# Designing a minibinder against a DUF3052 protein

A valine sat on a strand of the target, offering a small nonpolar surface among arginines and a glutamate. The target was a DUF3052 domain-containing protein from Croceimicrobium, and its partner was a three-helix minibinder of 64 residues.

Target sequence: MDSALLKKMSYKGESPLLLANVPDTLLDTFKDWIEESVAQDHDSALNFAFIFVQKQEDLNQWIDKLCPLMEGDAPLWFAYPKKSSKRFKSEITRDSGWNHIGQYNMEPVRQIAIDEDWSALRFRKLEYIKKLTRRDSMRLSPKK

Starting binder sequence: QYYYYYPYYRLYAYMAYEFLEENEDIKSKEELKKLFLKEYKEYGIEGDPEIALKYFEEVLDEIQ

Here is the predicted structure of the unmutated complex.
């Protein structure tokens, strides 16, 4: 696997790893993780997860499955199609479609590009995120 | 409240904190800002980098 991508995704050799729904155009890119991945019906602790999603209901089902299984501060990544993608379309964007994960006290903390068609978001449990938003000073919206 | 804006802009604040945690050795505010913008492009981060930089600067001011 590309070492720059592994670094961007905070992968440090964690196991068990779950990878799902890799598009055909990325099978070679992720072939090592495809071989290492546990089965999708795995029901015990995970130390790394990366799921490609396009439909809201699929995303919500994976959120319900994976969030209870993530051990400690394990990286949880979801890839979604870029708005600029001509091959894949989705209503999920960086900024929308993620409300369901909030019930698990998870917040998005990093966004990266995977390739020309896919972006990915990392989520972390609130307990592992430094307390930063005690103030309202970072708004760009109208009138306080 | 501005709930439609808060989850979006909280992502920028969280990204800034992660960046600073990964670059604790850099003390210069200007060097941190330059590197943040460089990585913004290299990582393919979506959105307007000037907006992200505003949140980055706010986080820097809170820490210093």
């Amino acid at each position: 696997m590309d070492s720059a991508l592994l670094k961007k995704m905070s992968y440090k050799g964690e196991s068990p790893l779950l990878l799902a729904n890799v598009p055909d155009t990325l099978l070679d890119t992720f072939k090592d993780w495809i071989e290492e991945s546990v089965a999708q019906d795995h029901d015990s602790a995970l130390n790394f997860a990366f799921i490609f999603v396009q439909k809201q209901e699929d995303l919500n089902q994976w959120i319900d499955k994976l969030c209870p299984l993530m051990e400690g501060d394990a990286p949880l990544w979801f890839a979604y199609p870029k708005k600029s993608s001509k091959r894949f379309k989705s209503e999920i964007t960086r900024d929308s479609g993620w409300n369901h994960i909030g019930q698990y006290n998870m917040e998005p903390v990093r966004q990266i590009a995977i390739d020309e068609d896919w972006s990915a978001l990392r989520f972390r449990k609130l307990e592992y995120i430094k307390k930063l938003t005690r103030r309202d000073s970072m708004r760009l919206s109208p009138k306080k | 409240q501005y709930y439609y804006y808060y989850p979006y802009y909280r992502l920028y604040a969280y990204m800034a904190y992660e960046f600073l945690e990964e670059n604790e050795d850099i003390k210069s505010k200007e060097e941190l800002k330059k590197l943040f913008l460089k990585e913004y492009k290299e990582y393919g981060i979506e959105g307007d980098p000037e907006i992200a930089l505003k949140y980055f600067e706010e986080v820097l001011d809170e820490i210093q």

All structures and binding effects here were model predictions, and experiments might show something different.

At the start, binder helix 1 lay across that valine, target V109, while the loop after helix 2 ran beside target Q111. Each trial made several substitutions in the working design, the best binder up to that point.

## The loop glutamate and the helical face

In trial 1, the predicted interaction between the target and the Y5L/E46P/E58R variant suffered severely. Binder E46 had hydrogen-bonded to target Y80 and S119 and made backbone hydrogen bonds with R94 and Q111, whereas binder Y5 and E58 had little or no contact. The variant could not be placed reliably. Proline lacks both a carboxylate and a backbone NH, making E46P the likeliest cause.

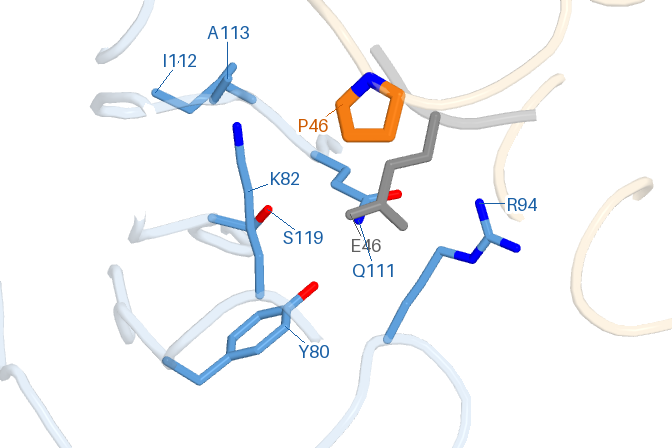
E46P near target Y80, R94, Q111 and S119, with the old side chain gray, the new one orange and target residues blue. Dashes in these pictures mark polar contacts in a single prediction; the description keeps to bonds found in a majority of the models.

With R10Q/L11M/Y55V installed in trial 2, the binder was predicted to be inferior. In a shifted pose, binder M11 kept target P108 and V109 but exchanged R94 for R110 and Q111. Binder Q10 reached target R135, while V55 lost the tyrosine's contact with target L140. Binder Y12 also stopped packing against target R94, and E46 lost its bond to target Y80, so the losses apparently outweighed the gains.

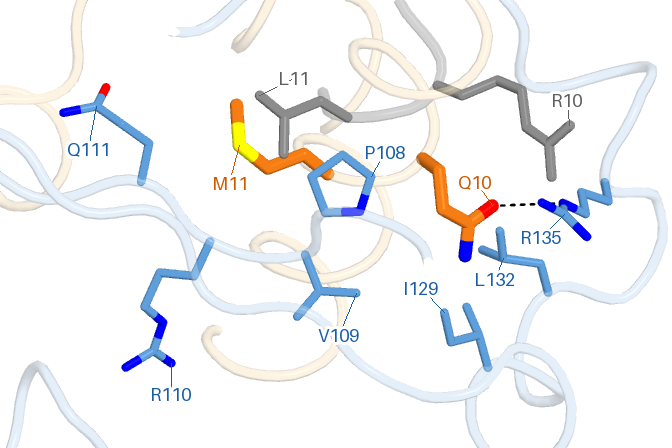
L11M and R10Q, with target P108, V109, R110, Q111 and R135.

Bearing Y6F/E18A/Y55M in trial 3, the binder was expected to bind less strongly. Binder E18 had rested against target V109 and formed salt bridges with R110, R122 and R124. Alanine only grazed the valine, plausibly giving up the charge while offering little packing in return. Binder M55 lost target L140, position 6 stayed out of contact, and new polar contacts in the shifted pose did not compensate.

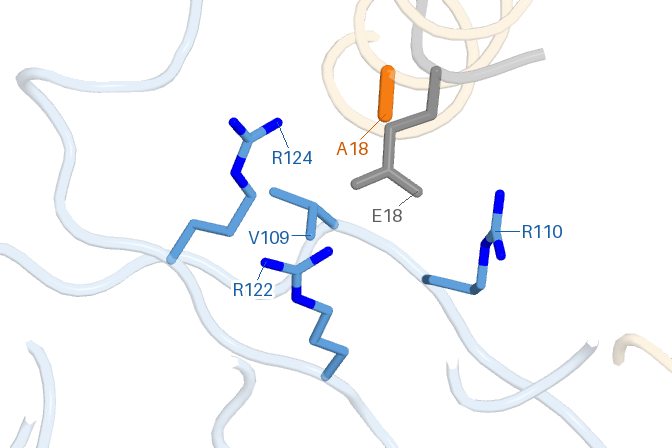
E18A beside target V109, R110, R122 and R124.

In trial 4, the modelled interaction with the Y2F/A13S/V59L variant suffered. Binder A13 and V59 had both leaned on target M138, but neither replacement held a contact as the binder shifted. Position 2 lay clear of the target throughout, so lost nonpolar packing was a reasonable explanation.

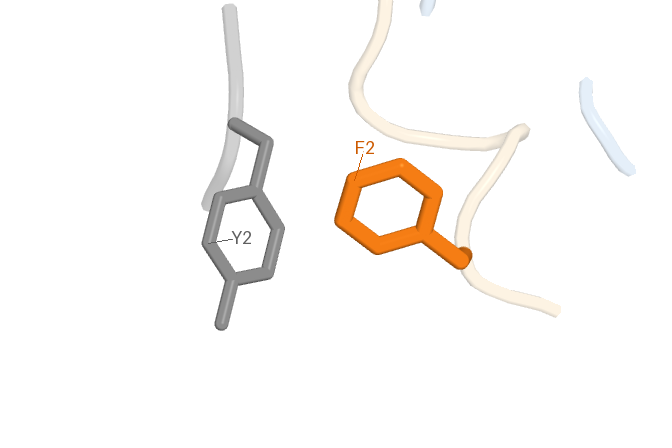
Y2F, with the old binder laid onto the new pose and no target residue near enough to draw.

With Y14R/I45L/E58L in trial 5, the binder was predicted to be far inferior, and no dependable pose emerged. Binder Y14 had nestled among target E107, V109, I129 and L132, a mostly nonpolar patch that probably suited arginine poorly. However, binder I45 had touched target Q111, and its replacement could also have mattered. The starting sequence remained the working design.

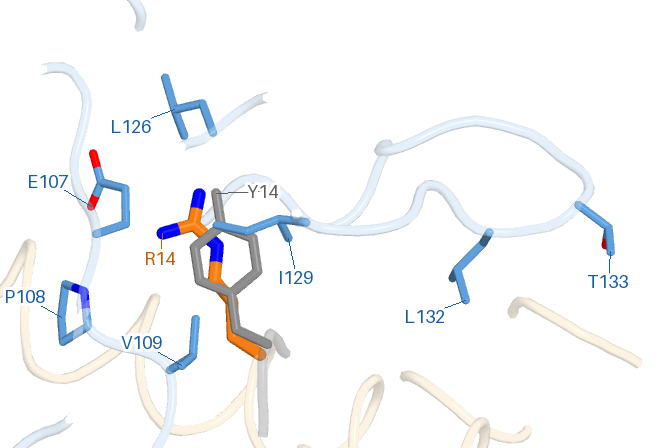
Y14R among target E107, V109, I129 and L132.

## Around the binder's loops

Bearing Y8N/A13V/E58I in trial 6, the binder was predicted to bind more strongly, and it became the working design. Binder N8 settled against target D95, which the tyrosine had only brushed. Binder V13 met target L132 in place of M138, and I58 grazed target R135. The pose moved, adding a backbone hydrogen bond between binder E42 and target K8. A less bulky loop or the larger nonpolar group at position 13 may have helped, but neither was tested alone.

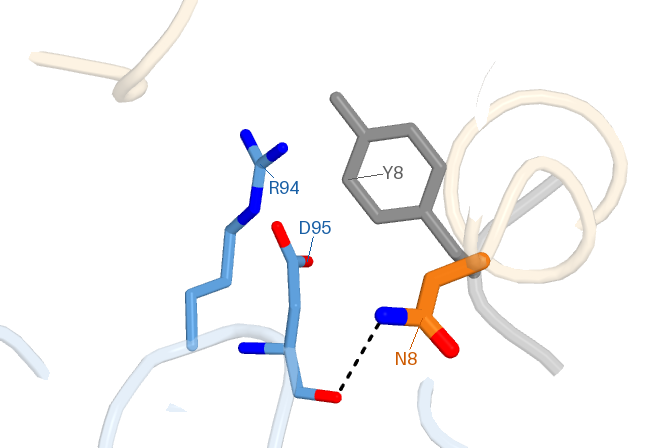
Y8N beside target R94 and D95.

In trial 7, the computed interaction with the Y17W/E22H/G44Y variant suffered greatly, leaving its placement uncertain. Binder Y17 had lain against target K131 and L132, E22 had paired with target R110, and G44 had made a backbone hydrogen bond with target Q111. Removing the negative charge or crowding either of the other sites could have explained the decline.

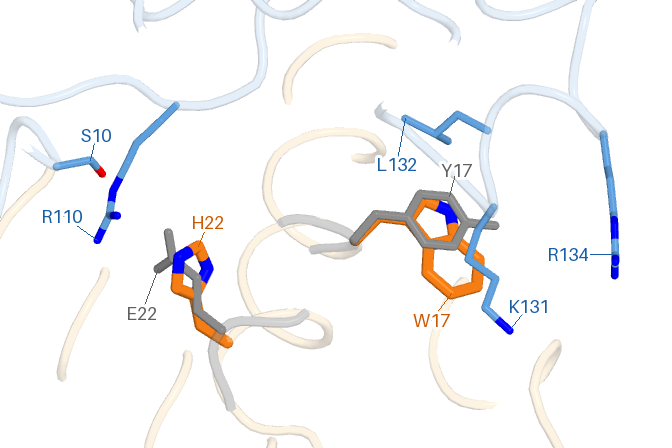
Y17W and E22H, with target R110, K131 and L132.

With N8Y/I45P installed in trial 8, the binder was expected to be much poorer. The restored binder Y8 only skimmed target D95. Binder P45 still touched target Q111, but neighbouring G44 lost its backbone bond to that residue, and binder E18 lost its bridge to target R124. Proline may have distorted the loop, although its effect could not be separated from the reversion.

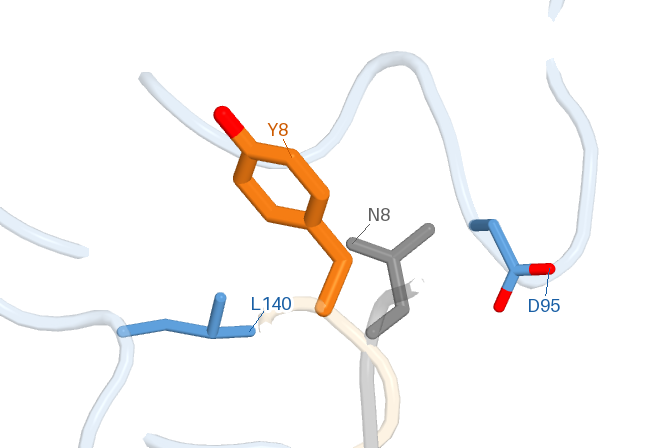
N8Y with target D95 and L140.

## The aromatic side chains

Bearing Y14F/I58V in trial 9, the binder bound with essentially unchanged predicted strength and was not carried forward. Binder F14 kept target E107 and V109 and traded L132 for I129, suggesting that the tyrosine hydroxyl was dispensable. Binder V58 gave up only a glancing contact with target R135.

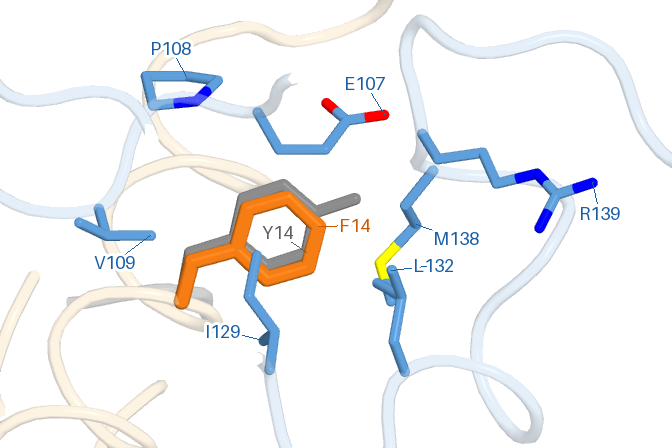
Y14F among target E107, V109, I129 and L132.

In trial 10, the predicted interaction with the Y17F/E62S variant was largely unaffected, and the working design stood. In a shifted pose, binder F17 kept target L132 and exchanged K131 for T133 and M138. Binder S62 lost the salt bridge to target R135, which either mattered little or was offset by new packing.

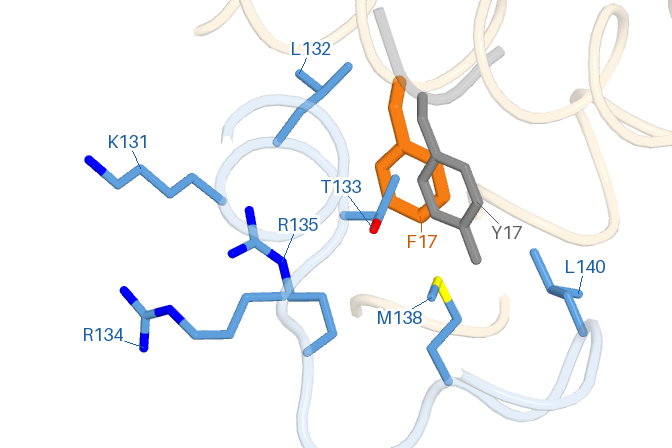
Y17F near target K131, L132, T133 and M138.

With Y14D/E42V in trial 11, the binder was modelled as far inferior and had no well-defined position. Aspartate put a short, charged group where a ring had covered target V109 and L132, beside the negative target E107. Lost packing and repulsion were both plausible, though binder E42's backbone bond with target K8 might also have been disturbed.

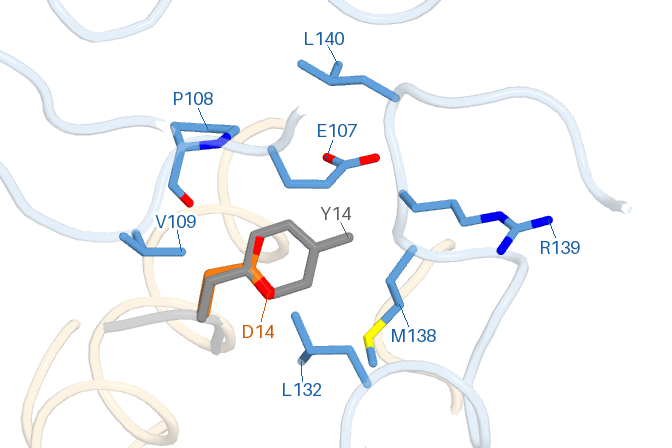
Y14D, with the variant laid onto the earlier design's pose, near target E107, V109 and L132.

Bearing Y6Q/Y43M/E46D in trial 12, the binder was predicted to bind far less strongly, with no reliable arrangement on the target. Binder Y6 had been free of contacts, but Y43 had packed against target K8 and I112 and bonded backbone to backbone with A113. Aspartate preserved binder E46's charge while shortening its reach toward target Y80 and S119. Either the missing ring or the shorter acid could have been responsible.

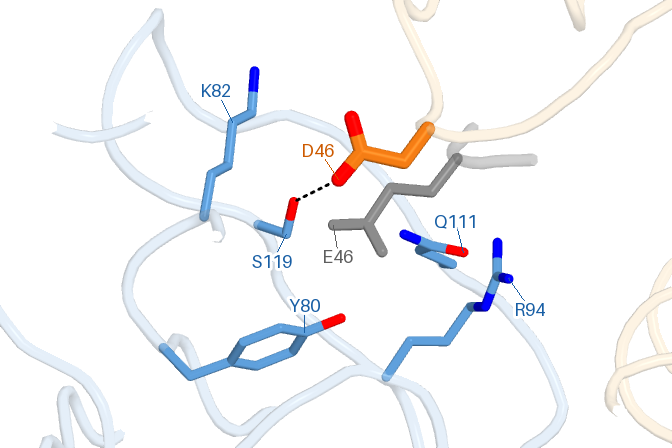
E46D near target Y80, R94, Q111 and S119.

In trial 13, the computed interaction with the N8G/Y14F/E39Q variant benefited, making it the working design. Binder G8 lightly touched target R94 and D95, F14 retained target E107 and V109, and Q39 remained outside the interface. Binder L11 gained packing against target R110. Y14F had been part of a neutral trial earlier, and these contacts did not clearly explain the improvement.

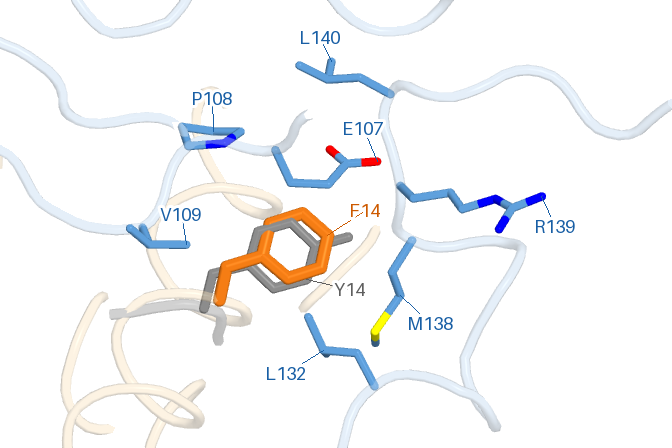
Y14F with target E107, P108, V109 and L132.

## Charges surrounding the target valine

With L11N/G47E/E62K installed in trial 14, the binder was predicted to be inferior. Binder N11 kept target R94 and P108 but lost V109, R110 and L121, consistent with a polar group fitting a nonpolar site poorly. Binder K62 lost the bridge to target R135. Although binder E47 paired with target R94, neighbouring E46 moved toward target K82 and S84, losing its bonds with Y80 and R94.

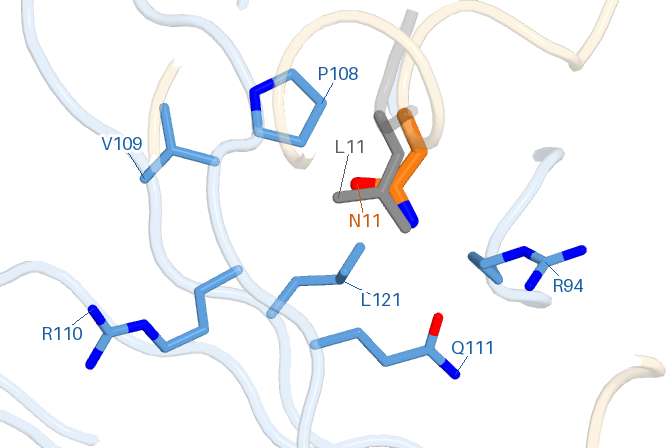
L11N among target R94, P108, V109, R110 and L121.

Bearing Y4K/R10D in trial 15, the binder was expected to bind less strongly. Binder position 4 had no lasting contact before or after, while D10 placed a negative charge near target E107, which the arginine had brushed. Repulsion was a likely contributor, and binder E42 also lost its backbone bond with target K8.

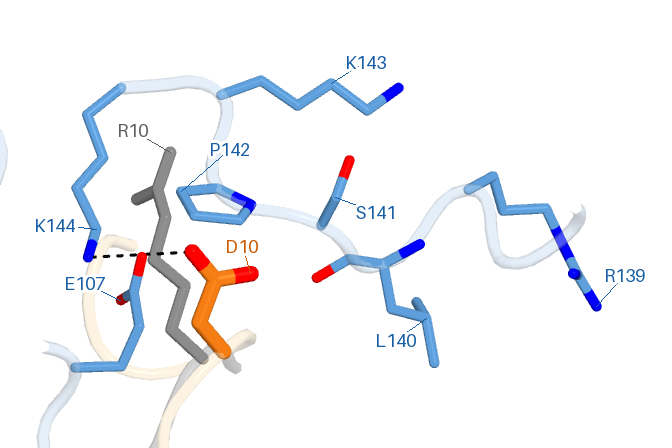
R10D near target E107 and R139.

In trial 16, the modelled interaction with the R10K/Y43R/E62M variant suffered. Binder K10 gained a salt bridge to target E107, and M62 replaced the bridge to target R135 with a backbone hydrogen bond. Binder R43 kept the backbone bond to target A113 but lost K8 and brought positive charge beside target R110, which may have outweighed the new pairing.

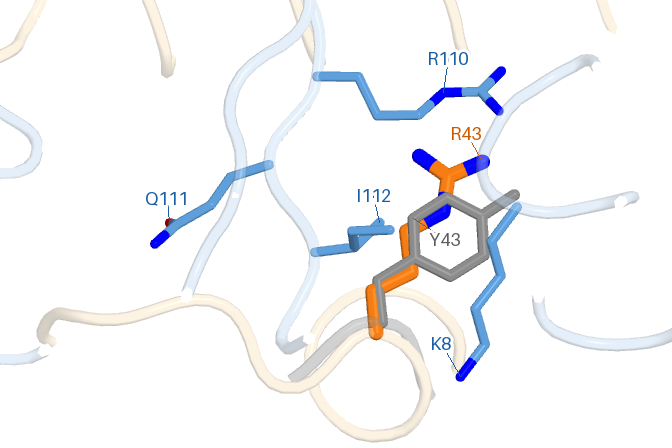
Y43R beside target K8, R110 and I112.

With E18L/I63V in trial 17, the binder was predicted to be superior and became the working design. Binder L18 gave up salt bridges to target R110 and R122 and packed against V109 and R110, while binder V63 merely grazed target R134. Binder Y17 gained target I129, and the loop's hydrogen bonds rearranged. Leucine could plausibly cover the valine and the arginine's hydrocarbon stem, which the alanine of trial 3 was too small to do, though neither substitution was isolated.

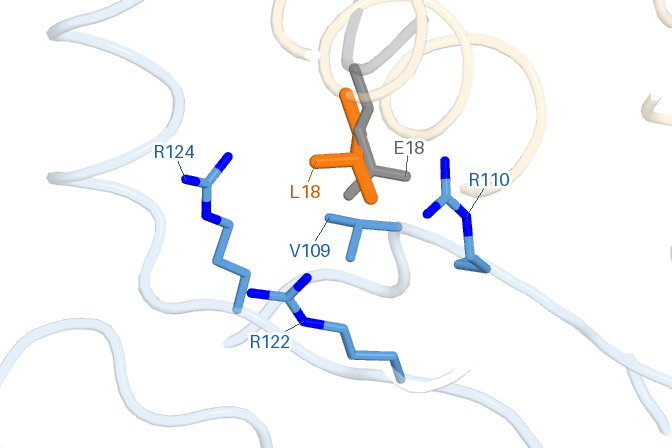
E18L beside target V109, R110, R122 and R124.

Bearing K54E/I58V in trial 18, the binder had about the same predicted affinity and was not retained. Neither binder position held a contact before or after, which probably explained why even a charge reversal was tolerated.

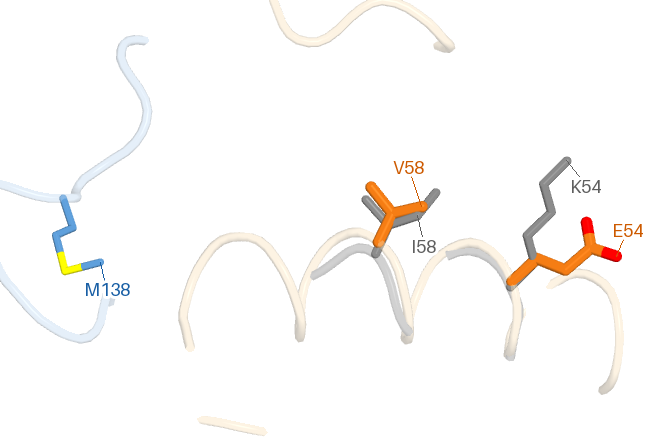
I58V and K54E, with target M138.

In trial 19, the predicted interaction with the F14I/F19Y/G47W variant suffered severely, and no trustworthy pose remained. Binder F14 had spanned target E107, V109, L126 and I129, which branched isoleucine might not have matched. Binder F19 and G47 had only skimmed target R110 and R94, respectively, but tryptophan could also have crowded the loop.

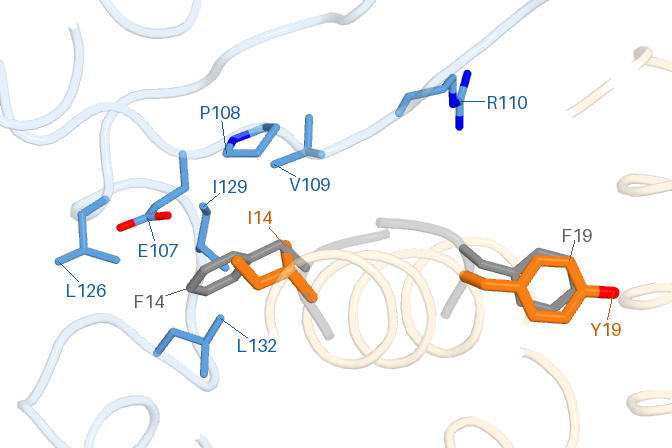
F14I and F19Y, with target E107, V109, R110, L126 and I129.

## The whole interface

The best design came from trial 17 and was predicted to bind far better than the start. Its net substitutions were Y8G/A13V/Y14F/E18L/E39Q/E58I/I63V.

Final binder sequence: QYYYYYPGYRLYVFMAYLFLEENEDIKSKEELKKLFLKQYKEYGIEGDPEIALKYFEIVLDEVQ

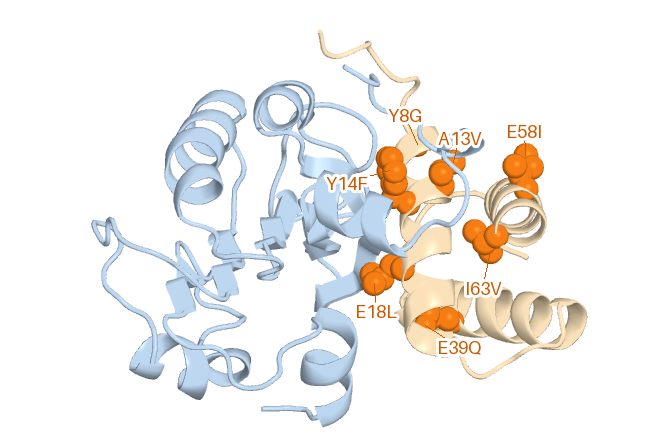
The final complex, with the target pale blue, the binder pale orange and side chains that differ from the start as orange spheres.

The predictions favored a nonpolar face on binder helix 1 over target V109, with leucines at 11 and 18 and an aromatic ring at 14. Tyrosine or phenylalanine served at 17. Around this face, binder R10, E21 and E22 paired with target E107, R124 and R110, respectively, and binder Y12 hydrogen-bonded to target R94. A second anchor placed binder Y43 against target K8, R110 and I112, binder I45 against target Q111, and binder E46 among target R94, Q111 and S119.

Although substitutions were always tested in groups, the predictions argued against losing the ring at binder position 14, a polar group at 11, alanine at 18, and like charges facing target E107 or R110. They also favored keeping glutamate at 46, and keeping proline and bulky aromatics out of the binder loop from 44 to 47.